# Fitting a helical minibinder to the sheet and loops of ThiS

An exposed beta sheet poses a mixed chemical problem: a binder has to cover nonpolar side chains while satisfying nearby backbone and polar groups that would otherwise hydrogen-bond to water. Here that surface belonged to ThiS, a sulfur carrier protein from Bacteroidales, and the binder was an 80-residue helical miniprotein. All structures and binding effects below came from computation rather than experiment.

Target sequence: MNIKINNKTTETFASDLRELAKELGLPERGVAMALGGQMVQRDAWAATSLRDGDSVIIIKAVCGG

Starting binder: SEEAAEEFARQLAEFAKQFLARNGLPPNSPAAIKRMVKEISRVLRNEFGMSDKEIVDILTRAMPEERDLIREAAEKVFNQ

A model of the two together, with the target as the first chain:
């Protein structure tokens, strides 16, 4: 399916936010995800399904700063 | 680093844009800014370990035109 990640159209095989985080190799801490402009707590990622055309914002701390 | 802070601020600005758009409120609405500050400050504190000052600094960097509204909202949301 195709979704937007930080406003960039991206092909994904993930069906939920937890699978998306794994697909992208996101760290276990220092990352947040929002779906459709709403923050989704980490413990709700697996229960938050993705649909074609969804918009995901990933906020990730960059180490070294 | 300055590059890391700029990228982080850009991500926050994009979130803020989508958050504000979902309610149909103008980006400079005090009520909308307060809701945005409340939502994202909780995340920045809990997931990123940021202090109240760091949260205000990065949010005003992300949304410089809304600086005064963000500071006002932070005073009401944070117990500063």
């Amino acid at each position: 399916m195709n979704i937007k990640i930080n406003n960039k159209t991206t092909e994904t095989f993930a069906s939920d936010l937890r699978e998306l985080a794994k697909e992208l190799g996101l760290p276990e801490r220092g990352v947040a995800m929002a779906l459709g402009g709403q923050m989704v707590q980490r413990d709700a990622w697996a229960a938050t399904s993705l649909r074609d055309g969804d918009s995901v914002i990933i906020i990730k701390a960059v180490c070294g700063g | 680093s300055e590059e890391a802070a700029e990228e982080f601020a850009r991500q926050l600005a994009e979130f803020a844009k989508q958050f504000l758009a979902r309610n149909g409120l103008p980006p400079n609405s005090p009520a909308a800014i307060k809701r945005m500050v409340k939502e994202i400050s909780r995340v920045l504190r809990n997931e990123f370990g940021m202090s109240d000052k760091e949260i205000v600094d990065i949010l005003t960097r992300a949304m410089p035109e809304e600086r005064d509204l963000i500071r006002e909202a932070a005073e009401k949301v944070f117990n500063q």

Each trial edited the template, meaning the best design so far. Edits always refer to the binder.

## The polar rim and the middle of the sheet

Trial 1 made R22->Y and E47->Q, and predicted affinity decreased. On helix 1, R22 had hydrogen-bonded to target Q38, whereas tyrosine only rested against target G36. On helix 2, glutamine made a backbone hydrogen bond with target G30 but gave up E47's salt bridge to target R42. Either lost polar interaction could have mattered.

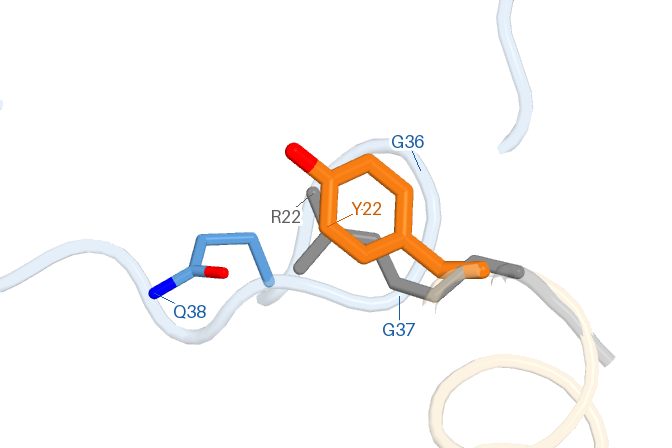
R22->Y near target G36, G37 and Q38, with the old side chain gray, the new one orange and target residues blue. In every panel, a dashed line is a polar contact in that particular model; the text goes by what most predictions agree on, which may be fewer bonds.

Trial 2 combined S1->Q, A4->F, E39->F and F48->Q, and the variant was predicted to bind much more weakly. It could not be placed reliably on ThiS. In the template, F48 lay against target G30 to A32 and I59 to A61, so losing that ring was one plausible cause among the four edits.

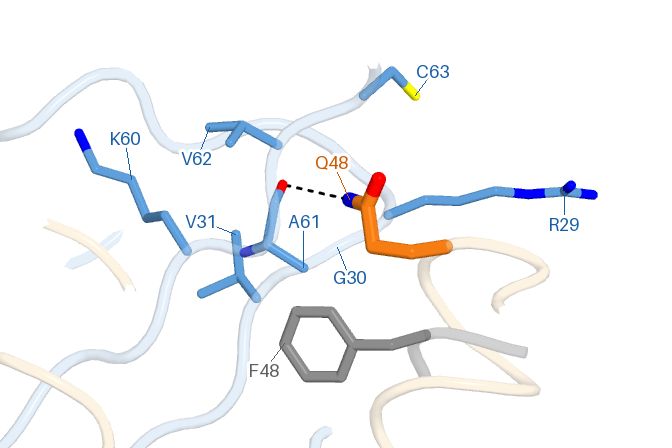
F48->Q with target R29 to V31 and K60 to C63.

In trial 3, L12->F, F15->A, F19->N and E47->K were computed to be strongly unfavorable. The binder sat differently: F12 took over target A34 and M39 from F15, A15 met target I57, and the salt bridge disappeared. That rearrangement made individual effects hard to separate.

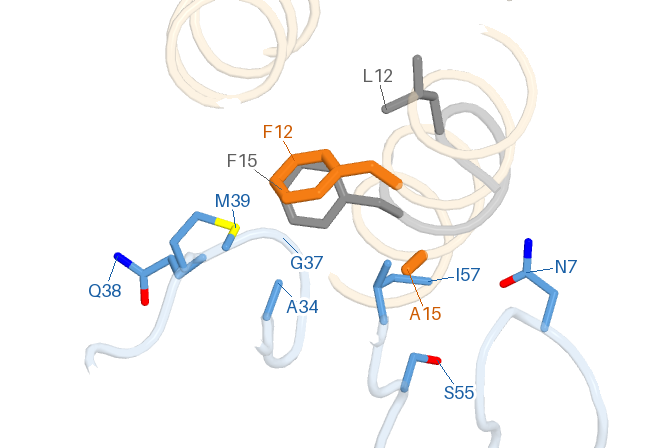
F15->A and L12->F near target A34, M39 and I57, with the old binder overlaid on the new pose.

## Helix 1 along the target strands

With E14->L and V43->A in trial 4, predicted affinity increased. E14 had lain against target N7 and I57; leucine contacted target N6 and I57. The smaller A43 still reached target M39. A nonpolar neighbor probably suited the isoleucine better than a carboxylate did, although neither edit was tested alone. Both entered the template.

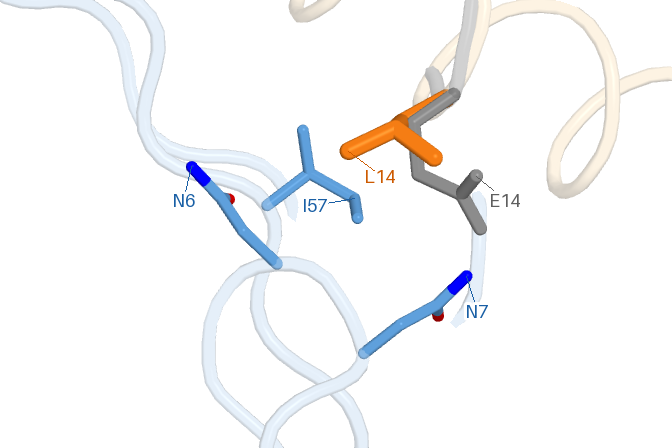
E14->L beside target N6, N7 and I57.

Trial 5 introduced L14->Q and F19->L, and predicted affinity fell sharply. Glutamine only grazed target N7 and I57, while position 19 brushed target G37 before and after. This fit a preference for leucine at 14, but shrinking F19 might also have disturbed the binder's own packing.

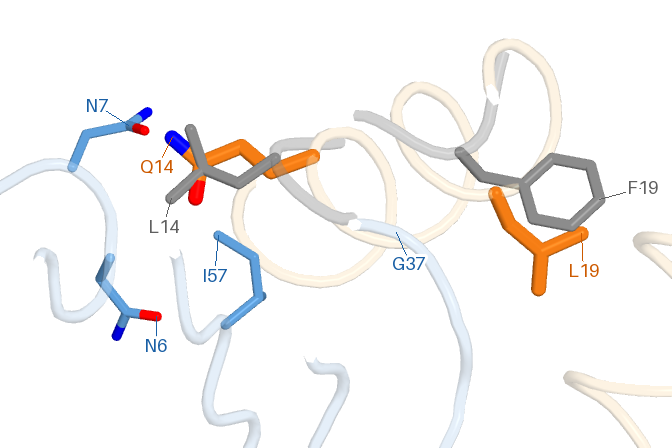
L14->Q and F19->L with target N6, N7, G37 and I57.

Trial 6 paired F8->W with Q11->Y and was computed to be highly unfavorable. Q11 had contacted target I59 and hydrogen-bonded to the backbone of target K60; tyrosine lay against target N6 instead. Tryptophan kept F8's contacts and bonded to that same backbone residue, so supplying the bond from elsewhere was apparently not enough.

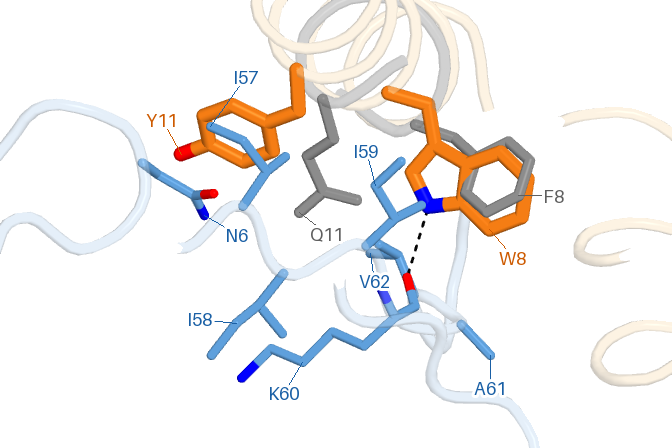
Q11->Y and F8->W with target N6 and I57 to V62.

The trial 7 variant, F15->L with E39->D, was predicted to bind far more weakly. Leucine exchanged the ring's contact with target A34 for target I57 and I59, keeping target M39. Aspartate lost E39's hydrogen bond to the target M39 backbone. Leucine may have filled the space above the small alanine less well than a flat ring.

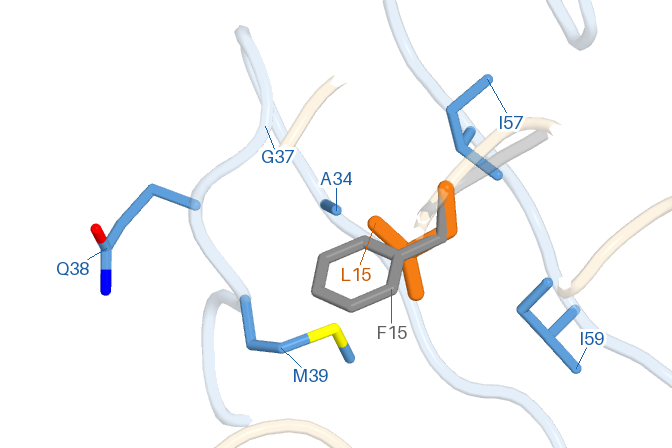
F15->L among target A34, M39, I57 and I59.

## Helix 2 and the glycine-containing target loops

Trial 8 brought in L14->W, I40->Y, E47->Q and F48->Y, and predicted affinity dropped steeply. No dependable complex emerged. Template E47 had hydrogen-bonded to the backbone of target G30 and V31 and paired with target R42. Neutralizing it while enlarging three other side chains could have spoiled both charge pairing and fit.

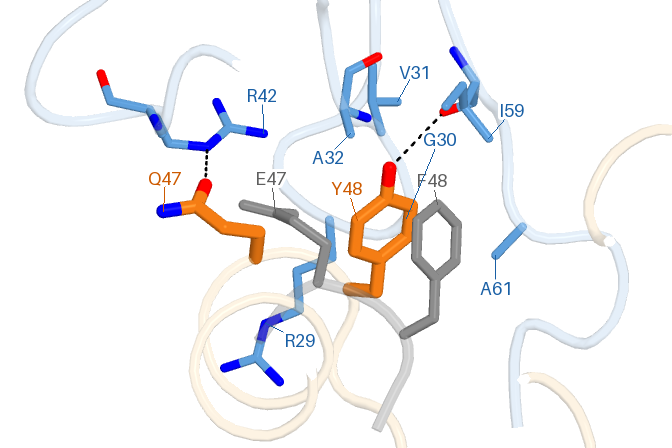
F48->Y and E47->Q near target G30, V31, R42 and I59.

In trial 9, F15->R and E47->Q were computed to be very unfavorable, and the binding geometry was again uncertain. Since the pair containing E47->Q in trial 1 had cost less, suspicion fell on placing a charge where F15 had covered target A34 and M39, though the templates differed.

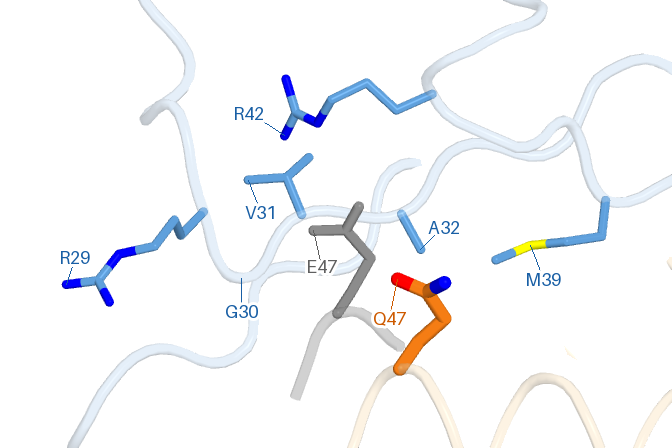
E47->Q with target R29 to A32, M39 and R42.

Trial 10 made Q18->E, N23->R, E39->D and K53->Q, giving a design predicted to bind more tightly. E18 retained the hydrogen bond to target S55. Where N23 had made no lasting contact, the longer arginine hydrogen-bonded to target Q38 and the target G37 backbone, a possible source of the gain. Position 53 stayed off the interface, and D39 held its bond to the target M39 backbone this time, hinting that F15->L had been the bigger problem in trial 7. All four edits were carried forward.

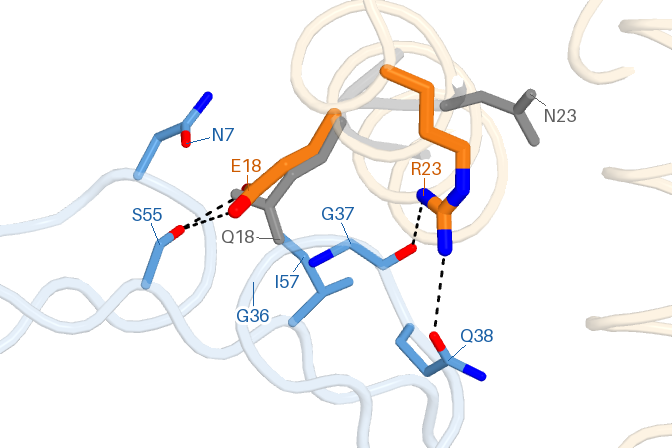
Q18->E and N23->R near target G36, G37, Q38 and S55.

After S1->Q, F15->Y, E47->D and F48->H in trial 11, predicted affinity decreased greatly. Y15 still covered target A34 and M39, and D47 still paired with target R42. Histidine, however, maintained none of F48's contacts, suggesting that a smaller, more polar ring suited that largely nonpolar patch poorly.

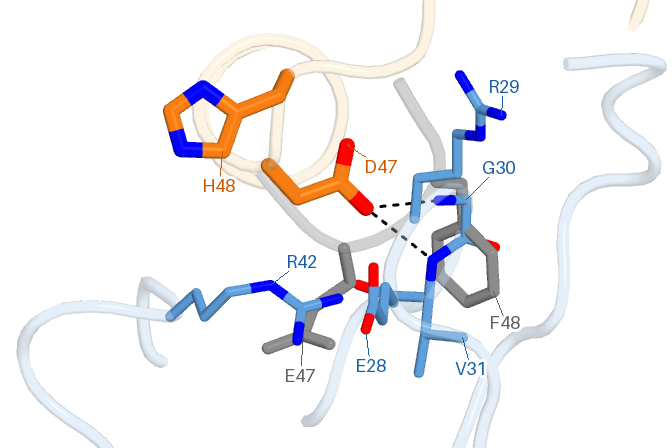
E47->D and F48->H near target R29, G30, V31 and R42, with the old binder overlaid on the new pose.

## Around target I57 and I59

Trial 12 combined E6->R, L12->V, L20->F and P30->G and was computed to be favorable. Valine touched target I59 just as leucine had, and the other three positions had no persistent target contact. Elsewhere, binder E7, D39 and A43 picked up target V62, Q38 and M39, respectively. The edited residues' own contacts did not explain the gain, which may have come from changes within the binder. This became the template.

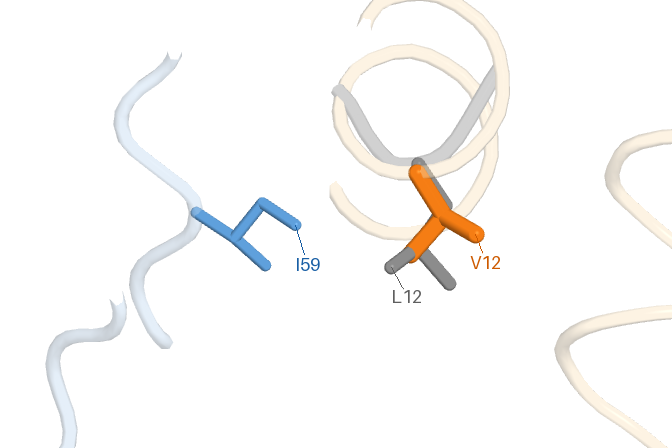
L12->V beside target I59.

Trial 13 tested Q11->D, L14->F, R23->S and I40->V, and binding was predicted to be much weaker. F14 kept leucine's partners, but D11 and S23 lost the hydrogen bonds to the backbone of target K60 and G37, respectively, and V40 scarcely reached target M39. The three shorter side chains may simply have lacked reach.

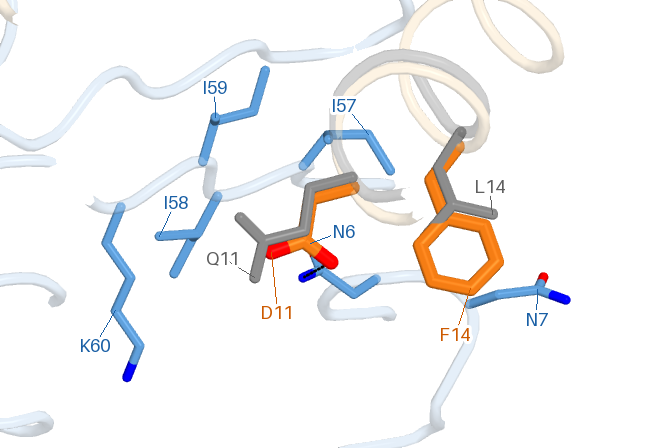
Q11->D and L14->F with target N6, N7 and I57 to K60.

## Helix 2 from target M39 to target G30

For D39->F and F48->Y in trial 14, the computed effect was strongly unfavorable. F39 hardly met the target and lacked aspartate's bond to the target M39 backbone. Y48 hydrogen-bonded to the backbone of target G30, A32 and I59 but lost most of phenylalanine's packing. Such bonds must repay the cost of removing water from a hydroxyl, and these may not have.

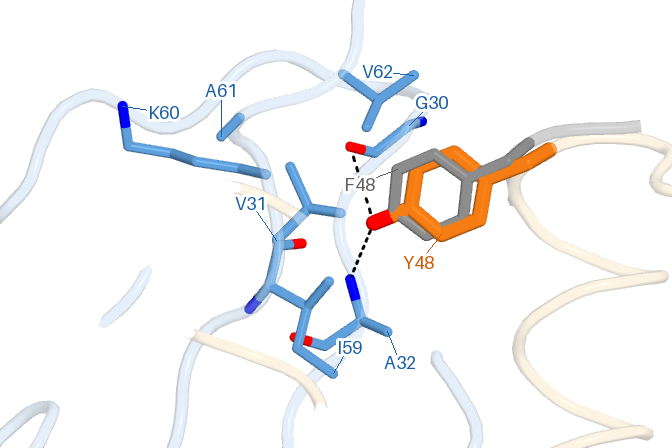
F48->Y among target G30 to A32 and I59 to V62.

Trial 15, with E7->S and A43->E, left predicted affinity essentially unchanged. Serine let go of target V62, while glutamate kept target M39 and added target Q41. Either both positions were tolerant or their effects canceled. The template stayed as it was.

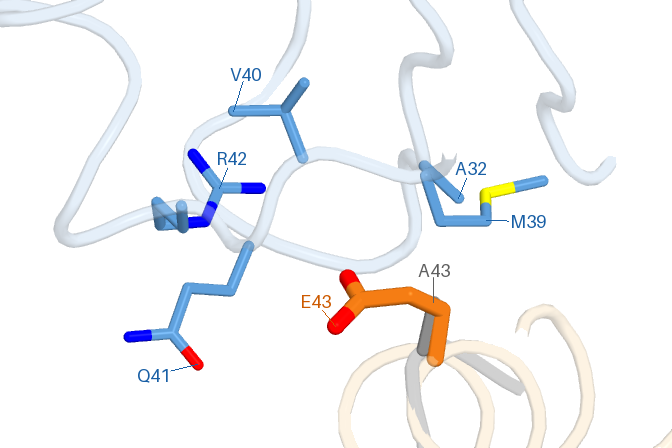
A43->E near target M39, Q41 and R42.

In trial 16, S1->Y and D39->N lowered predicted affinity substantially. Position 1 only skimmed the target's tail in either form. Asparagine kept the bond to the target M39 backbone and added one to target Q38, but no longer packed against either. Losing the negative charge may have mattered; the modest contact changes did not readily explain so large a drop.

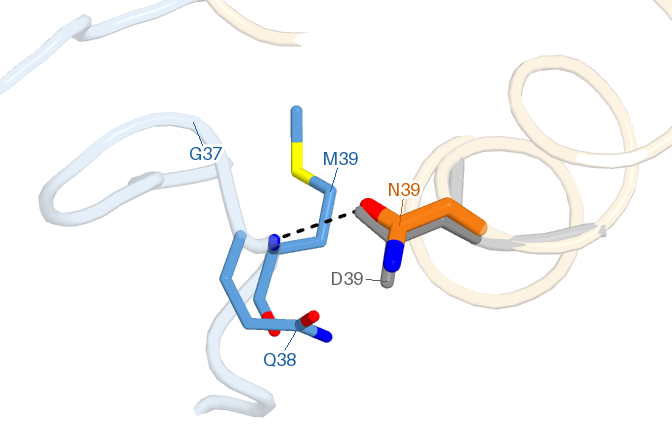
D39->N with target G37, Q38 and M39.

Trial 17 made S1->V, E7->D, D39->N and E47->K, and the result was predicted to bind far more weakly. D7 lost target V62, and N39 barely reached target M39. Lysine made none of E47's hydrogen bonds and put a positive charge near target R42, plausibly turning attraction into repulsion.

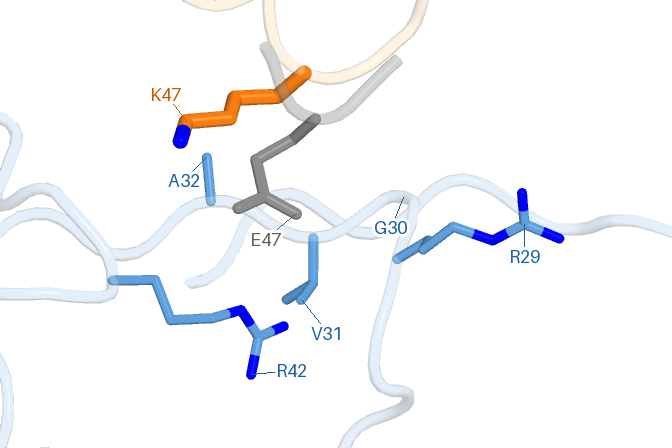
E47->K with target R29 to A32 and R42.

Trial 18 paired Q11->A with E47->F, and predicted affinity decreased steeply. The variant had no reliable placement. Both original side chains had hydrogen-bonded to the target backbone, which neither replacement could do, so each of the two helices probably lost a polar anchor.

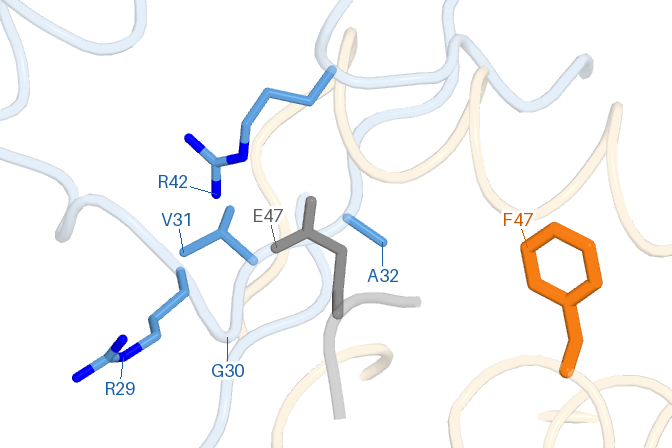
E47->F near target R29 to A32 and R42, with the variant overlaid on the earlier design's pose.

## The whole interface

The best design came from trial 12 and was predicted to bind far more tightly than the start, with a confidently modeled interface. It carried E6->R, L12->V, E14->L, Q18->E, L20->F, N23->R, P30->G, E39->D, V43->A and K53->Q.

Final binder: SEEAAREFARQVALFAKEFFARRGLPPNSGAAIKRMVKDISRALRNEFGMSDQEIVDILTRAMPEERDLIREAAEKVFNQ

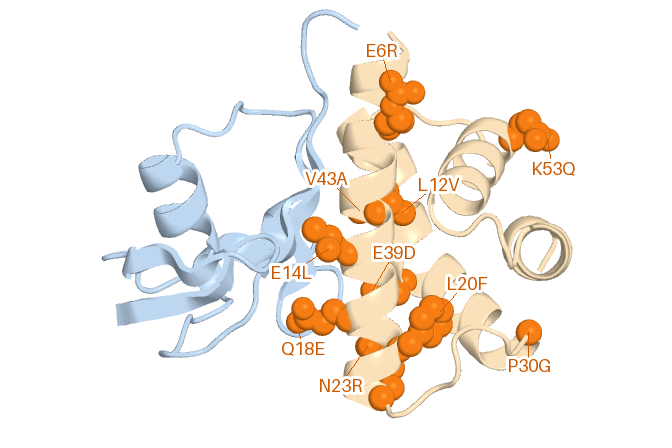
The final complex, with the target pale blue, the binder pale orange and side chains that differ from the start as orange spheres.

Because edits always came in groups, each positional preference was an inference. The predictions favored a closely fitted nonpolar center: binder F8 and V12 on target I59, L14 on target I57, F15 over target A34 and M39, and F48 between target G30 and V31 and the target stretch I59 to A61.

Around that center, they favored polar side chains able to reach the target's backbone: Q11 to target K60, E18 and R23 to target G37, and D39 to target M39. E18 also bonded to target S55, while the carboxylate at binder position 47 served both the backbone around target G30 and the charge of target R42.

Every combination that replaced F15 or F48, even with another aromatic, was computed to be unfavorable, as was every one that changed Q11 or removed the acid at 39 or 47. The predictions thus favored leaving those binder anchors alone, avoiding trades of packing for extra hydrogen bonds, and seeking variation at positions such as 7 and 43 or away from the interface.